Refining a minibinder against a winged helix-turn-helix protein

The starting design was an 83-residue helical minibinder set against a winged helix-turn-helix domain-containing protein from Rhodocyclales.

Target sequence: MMAGTFPKSGTQAARLLSVLLTGLAIGPLNGWRNIGIYRLADTVLQLRKAGWAVQTDRVERDNRFGERCSFASYTLPGDVIDAAGEDGQTFARHEAAMMASTVRKVAA

Starting binder sequence: MKYEIQYLEMFFKEDKLTEDPIDFLTAIEIELLEKGELSEGEKELINFIREFKKKQKEEGKDIEFTEENKSELRRIIKKLKEE

Predicted starting complex, target first:
Amino acid sequence: MMAGTFPKSGTQAARLLSVLLTGLAIGPLNGWRNIGIYRLADTVLQLRKAGWAVQTDRVERDNRFGERCSFASYTLPGDVIDAAGEDGQTFARHEAAMMASTVRKVAA
Amino acid sequence: MKYEIQYLEMFFKEDKLTEDPIDFLTAIEIELLEKGELSEGEKELINFIREFKKKQKEEGKDIEFTEENKSELRRIIKKLKEE
């Protein structure tokens, strides 16, 4: 598996990639709540076009009324994360620091 | 629910909800159903989400977001903001 092209720092694609490179799963709720992405599937498509093999899984549960519910969950496979190597981890740390800095400025 | 309400408010510009918004609603529904005591606004939101999703004809299909849907959601959001 090969690593893709890193998106421009500070973009939504960069925020998404930084989270995925840590091995975490992301879906529409935590994508909005944590990294402010409204059109998550569009951002995932952007990463795929940049060469990142983002995996989609459907999380399924029955609600208490017996109705089947599902939603998307996105990950990067471990071998893709490994292929990105230290460059990928450096990217992820940089983008995480940028997200933390931006949130502090807005809240102040 | 602050950030979640902001997301819901973006629906008022839409004539239909696609897979991402529908998945967002599903995730909120599940999270609220796992919560302990629910506010009246939260109970109404769960019911709204359930009824709205019943309109989906096939998995993955967009669902029309009608003026009636918008009116009901607007009322629920107002209640959530007051709690």
């Amino acid at each position: 598996m090969m690593a893709g092209t890193f998106p421009k720092s500070g973009t939504q694609a960069a925020r998404l990639l930084s989270v995925l490179l840590t091995g975490l799963a992301i879906g529409p709720l935590n994508g909005w709540r944590n990294i402010g992405i409204y059109r998550l599937a569009d951002t995932v498509l952007q990463l795929r076009k940049a060469g990142w093999a983002v995996q989609t899984d459907r999380v399924e549960r029955d609600n208490r009324f017996g109705e089947r519910c599902s939603f998307a969950s996105y990950t990067l496979p471990g071998d893709v994360i490994d292929a990105a190597g230290e460059d990928g981890q450096t990217f992820a740390r940089h983008e995480a620091a940028m997200m933390a800095s931006t949130v502090r400025k807005v809240a102040a | 629910m602050k950030y979640e309400i902001q997301y819901l408010e973006m629906f008022f510009k839409e004539d239909k909800l696609t897979e991402d918004p529908i998945d967002f609603l599903t995730a909120i529904e599940i999270e609220l159903l796992e919560k302990g005591e629910l506010s009246e606004g939260e109970k109404e939101l769960i019911n709204f989400i359930r009824e709205f999703k019943k309109k989906q004809k096939e998995e993955g299909k967009d669902i029309e977001f009608t003026e009636e849907n918008k009116s009901e959601l607007r009322r629920i959001i107002k209640k959530l903001k007051e709690e």

The binder's second helix supplied most of the interface. Its D20 hydrogen-bonded to the backbone of target L40 and A41, E19 and D23 paired with target R58, F24 lay against target P28, L29 and W32, and I30 met target R61 and F71. From the first helix, Y7 rested on target W32 and Y38, while binder E4 and E31 both paired with target R33. All structures and outcomes described here were computed, not measured in an assay.

Step 1. The Y3->K/I30->L variant gained a great deal of predicted affinity. K3 kept the backbone hydrogen bond to target W32, and also lay against target R33 and bonded to its backbone. L30 retained target R61 and F71 and added N63 and C69, perhaps because leucine branches farther from the backbone than isoleucine. Either mutation could have driven the gain, and both entered the working design.

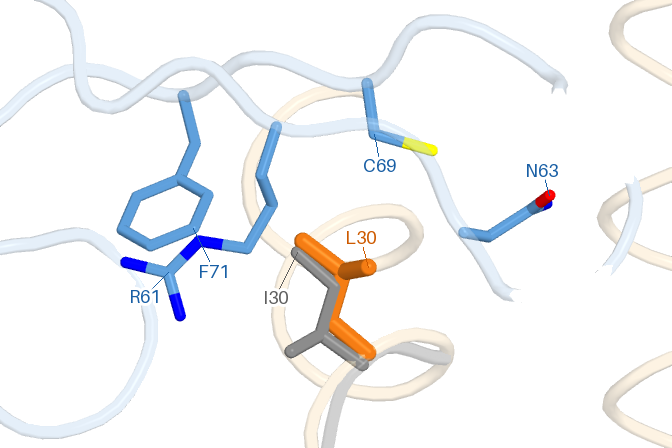
I30->L is shown with target R61, N63, C69 and F71, with the old side chain gray, the new one orange and the target residues blue. The close-ups each come from a single predicted structure, whose polar contacts are dashed; some don't hold up in repeat predictions, and the text doesn't count them.

Step 2. With Y7->I/D20->E/T26->V/E31->Y, the binder was predicted to rank far below the working design. It could not be placed reliably, so its new contacts were unknown. Losing the Y7 ring beside target W32 and Y38, or the E31 charge beside target R33, may have contributed.

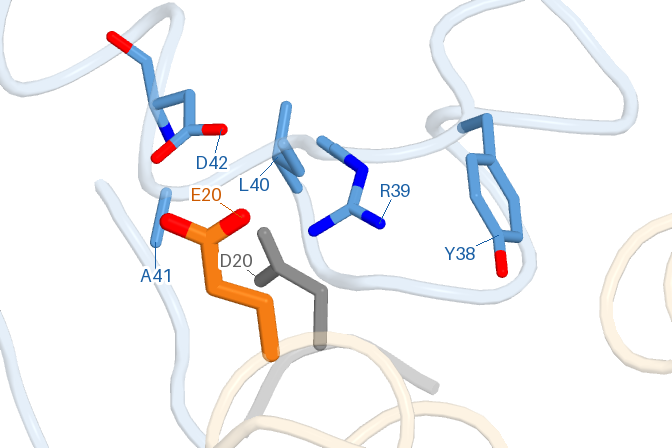
D20->E is shown near target R39, L40 and A41.

Step 3. With Y7->I/E14->F in place, predicted binding fell sharply. In the working design, the binder's loop residue E14 hydrogen-bonded to target Y38 and formed a salt bridge with target R39. Phenylalanine could do neither, and isoleucine lacked the flat face of Y7, but no dependable structure emerged to test these explanations.

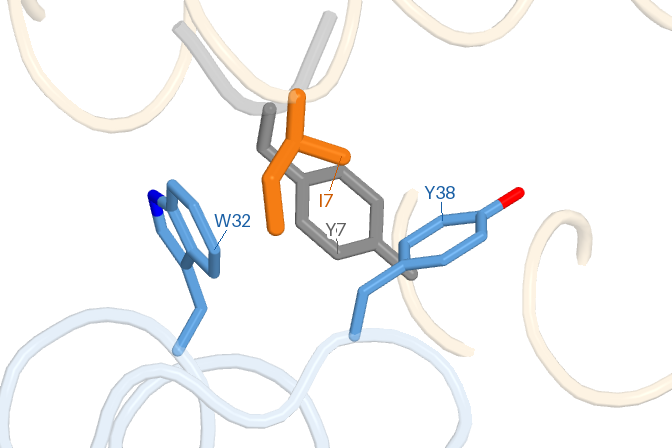
Y7->I is shown with target W32 and Y38.

Step 4. Once E14->L/A27->M/E34->R/R50->Q was introduced, the binder was expected to hold the target far more loosely. Its position was uncertain. The mutations removed the charges behind two salt bridges, E14 to target R39 and R50 to target E67, which offered a plausible cause. The working design remained that of step 1.

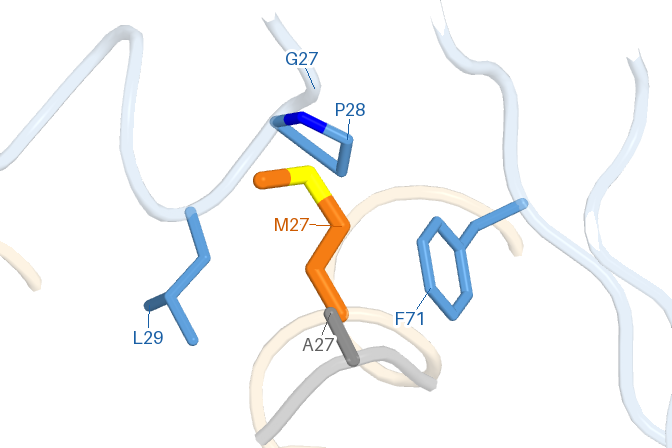
A27->M is shown near target P28, L29 and F71, with the variant overlaid on the earlier design's pose.

Step 5. For predicted binding, D20->E/I28->L/F52->M/K54->E was beneficial. The longer E20 kept the hydrogen bonds to the backbone of target L40 and A41, and now lay against target P28 and L40. Binder L28 only grazed target L29, while M52 and E54 in the third helix made no lasting target contact. Elsewhere, Y7 and E29 lost their hydrogen bonds to the target, and M10 left target W32. E20 was the likeliest contributor, though it was not tested alone. All four mutations joined the working design.

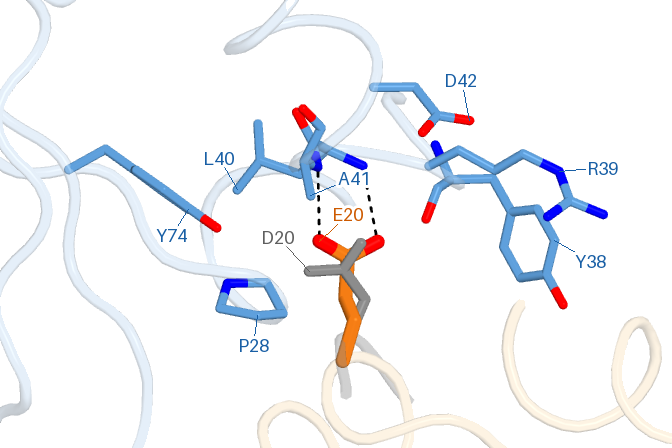
D20->E is shown with target P28, L40 and A41.

Step 6. Binding was computed for Y7->D/E14->Q/E31->D/L33->I, which hurt it badly. D7 made polar contacts, including a salt bridge with target R33, but gave up the ring's packing against target W32 and Y38. Q14 scarcely reached target Y38 and R39, and binder K3 and E4 lost their polar links to the target. D31 and I33 kept their predecessors' partners, suggesting that the damage lay around the first helix and loop.

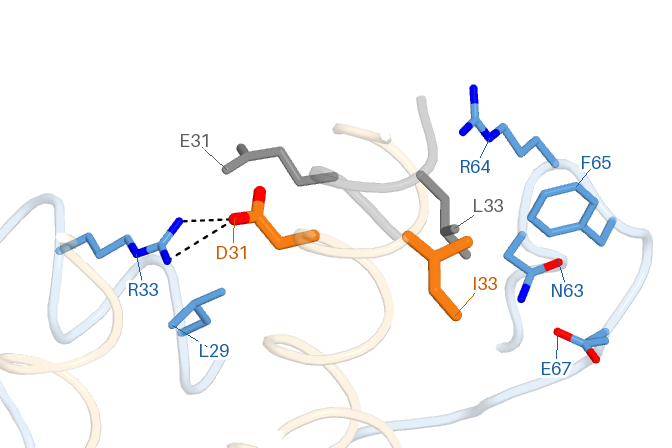
L33->I and E31->D are shown with target L29, R33, N63, R64 and F65.

Step 7. The Y7->L/L28->F/L30->Y/R50->Y variant lost much of its predicted affinity. L7 still touched target W32 and Y38, and F28 reached target L29. However, Y30 kept only target R61 from the site that leucine had filled, as though the ring fitted poorly. The salt bridge from R50 to target E67 also disappeared, and E20 shifted away from target P28 and L40.

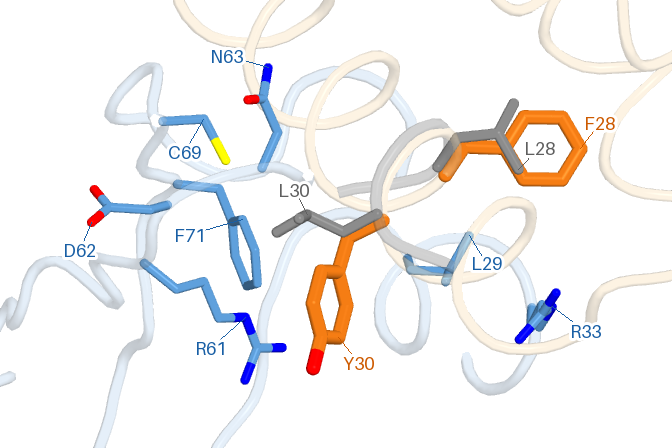
L30->Y and L28->F are shown with target L29, R61, N63, C69 and F71.

Step 8. With F24->W/A27->E, the binder was predicted to rank alongside the working design. W24 covered target P28, L29 and W32 as phenylalanine had, and E27 lay against target L29 and F71 as alanine had. Both positions seemed to accept a larger side chain, but neither mutation was kept.

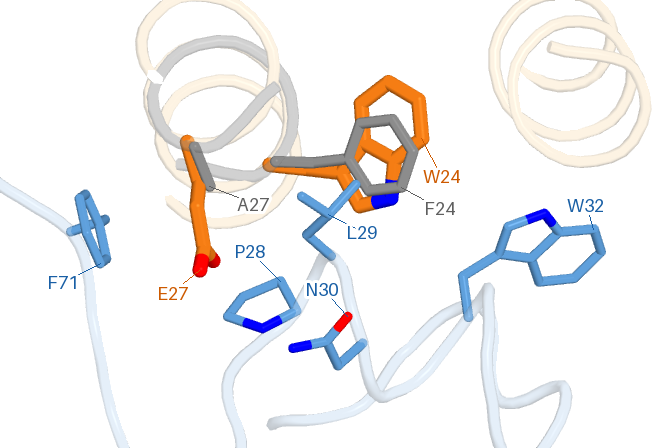
F24->W and A27->E are shown with target P28, L29, W32 and F71.

Step 9. With Y7->V/E20->M/A27->W/L30->Y in place, modelled binding dropped steeply. There was no trustworthy complex to explain why. Possible causes included the missing Y7 ring, the inability of methionine to match the hydrogen bonds of E20, and crowding by two large rings near target F71.

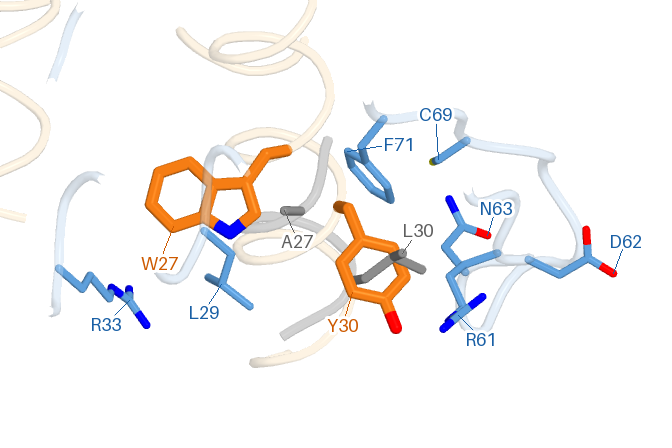
L30->Y and A27->W are shown near target L29, R61, C69 and F71.

Step 10. Once K3->R/Y7->L/E19->K/A27->V was made, the binder was predicted to bind much more loosely. K19 put a positive charge beside target R58, replacing a salt bridge with probable repulsion. R3 lost the hold that lysine had on target R33. Although L7 and V27 preserved their local contacts, F24 slipped off target W32 and L30 off target F71.

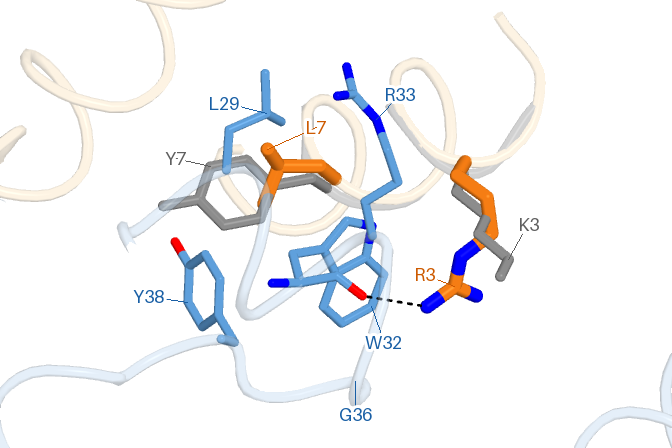
K3->R and Y7->L are shown with target W32, R33 and Y38.

Step 11. For computed binding, Y7->T/M10->F was very harmful. Both original residues had rested on target Y38, and Y7 on target W32 as well. The variant's placement was unresolved, but a ring at position 10 apparently could not make up for the one removed from position 7.

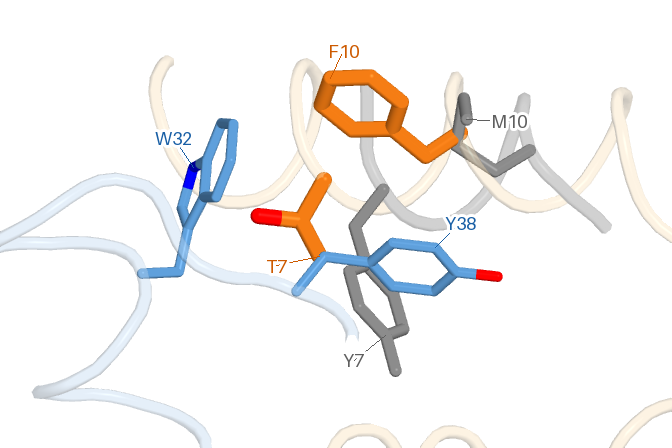
Y7->T and M10->F are shown near target W32 and Y38.

Step 12. Binding was modelled for E14->I/L30->K, which hurt it. I14 lost the polar links to target Y38 and R39. K30 still lay against target R61 and C69 but no longer met target N63 or F71, and its charge may have been unwelcome beside an arginine.

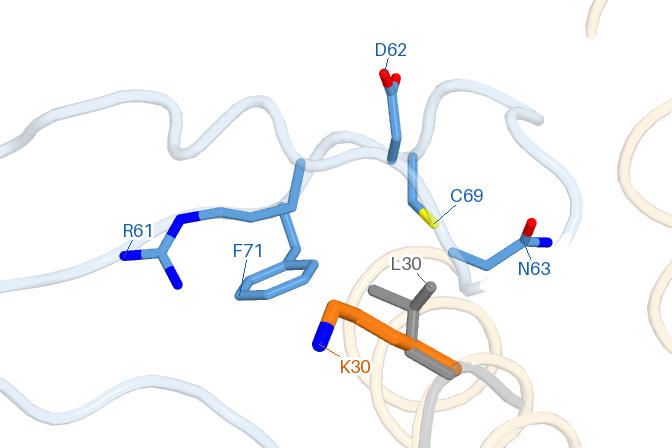
L30->K is shown with target R61, N63, C69 and F71.

Step 13. The K16->Y/T26->I/A27->E/L28->I variant roughly kept its predicted affinity. Y16 stayed clear of the interface, I26 met target C69 as threonine had, and I28 settled against target L29. E27 added a hydrogen bond to the backbone of that same leucine. The extra contacts brought no net gain, so the working design remained that of step 5.

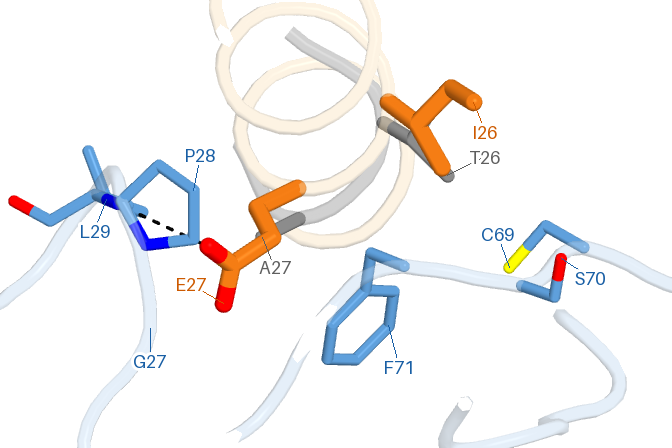
A27->E and T26->I are shown with target L29, C69 and F71.

Step 14. With D23->E/E31->Y, the binder was expected to rank far below the working design. E23 kept its links to target R58, F71 and A72 but left target P28, and Y31 leaned on target R33 without a salt bridge. E19 also lost target R58, and L30 lost target C69 and F71. The longer acid may have displaced the helix, although the missing E31 charge could also have been responsible.

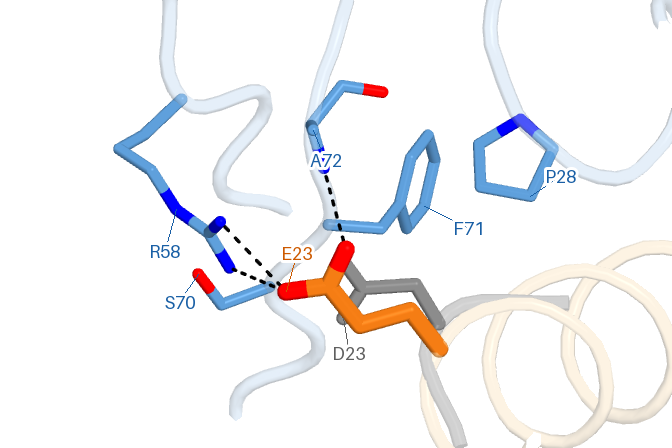
D23->E is shown with target P28, R58, F71 and A72.

Step 15. With K3->F/Y7->F/M10->K/E14->N in place, predicted binding fell. F7 and K10 both lay against target W32 and Y38, so that patch stayed covered. The cost more probably came from F3, which lost target R33, or from the short, neutral N14, which lost target R39 and only brushed target Y38.

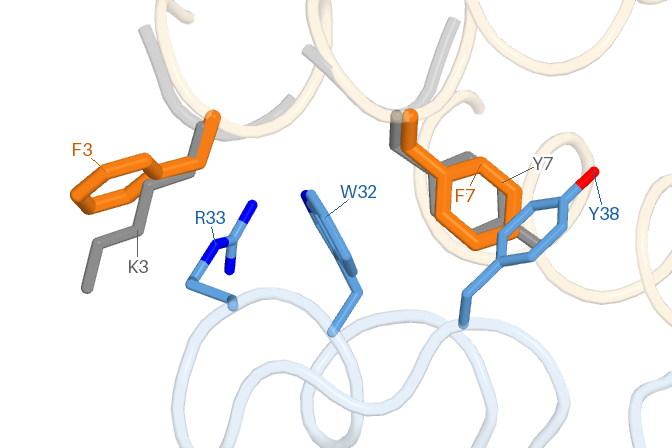
Y7->F and K3->F are shown with target W32, R33 and Y38.

Step 16. Once E14->A/F24->G/L33->K/Q56->R was introduced, the modelled binder held the target more loosely. A14 lost the loop's contacts, and G24 had no side chain to cover target P28, L29 and W32. Glycine also tends to destabilize helices. K33 traded packing against target N63 and F65 for a salt bridge with target E67 and a backbone hydrogen bond to target R64, while R56 stayed off the interface.

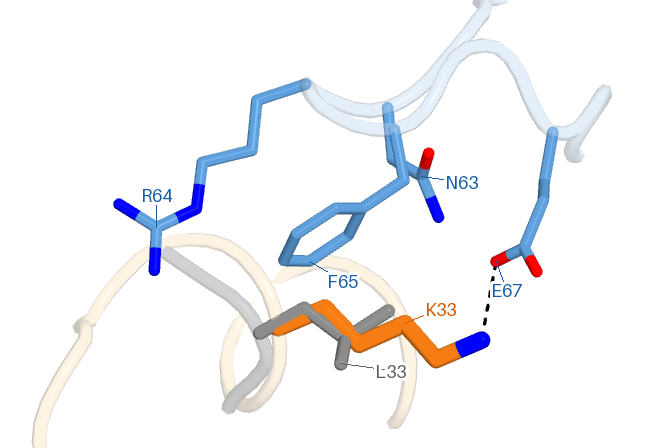
L33->K is shown with target N63, R64, F65 and E67.

The best design overall was that of step 5, carrying Y3->K/D20->E/I28->L/I30->L/F52->M/K54->E. It was predicted to bind far better than the start, and its interface was modelled with confidence.

Final binder sequence: MKKEIQYLEMFFKEDKLTEEPIDFLTALELELLEKGELSEGEKELINFIREMKEKQKEEGKDIEFTEENKSELRRIIKKLKEE

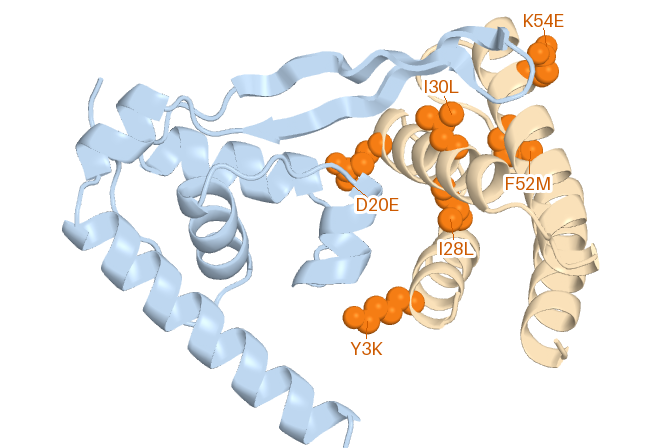
The whole final complex is shown with the target pale blue, the binder pale orange and the side chains that differ from the start as orange spheres.

For this target, the predictions favored hydrophobic contacts flanked by acids, though mutations always came in groups and each preference is an inference. The favored binder had an aromatic ring at position 7 against target W32 and Y38, another at 24 over target P28, L29 and W32, and leucine at 30 among target R61, N63, C69 and F71. Its acids met target arginines: E14 with R39, E19 and D23 with R58, and E4 and E31 with R33. Binder K3 and E20 added hydrogen bonds to the target backbone, while positions 26 and 27 tolerated some change. The predictions argued against non-aromatic residues at 7, glycine at 24, tyrosine or lysine at 30, a longer acid at 23, and loss of the negative charge at 14, 19 or 31.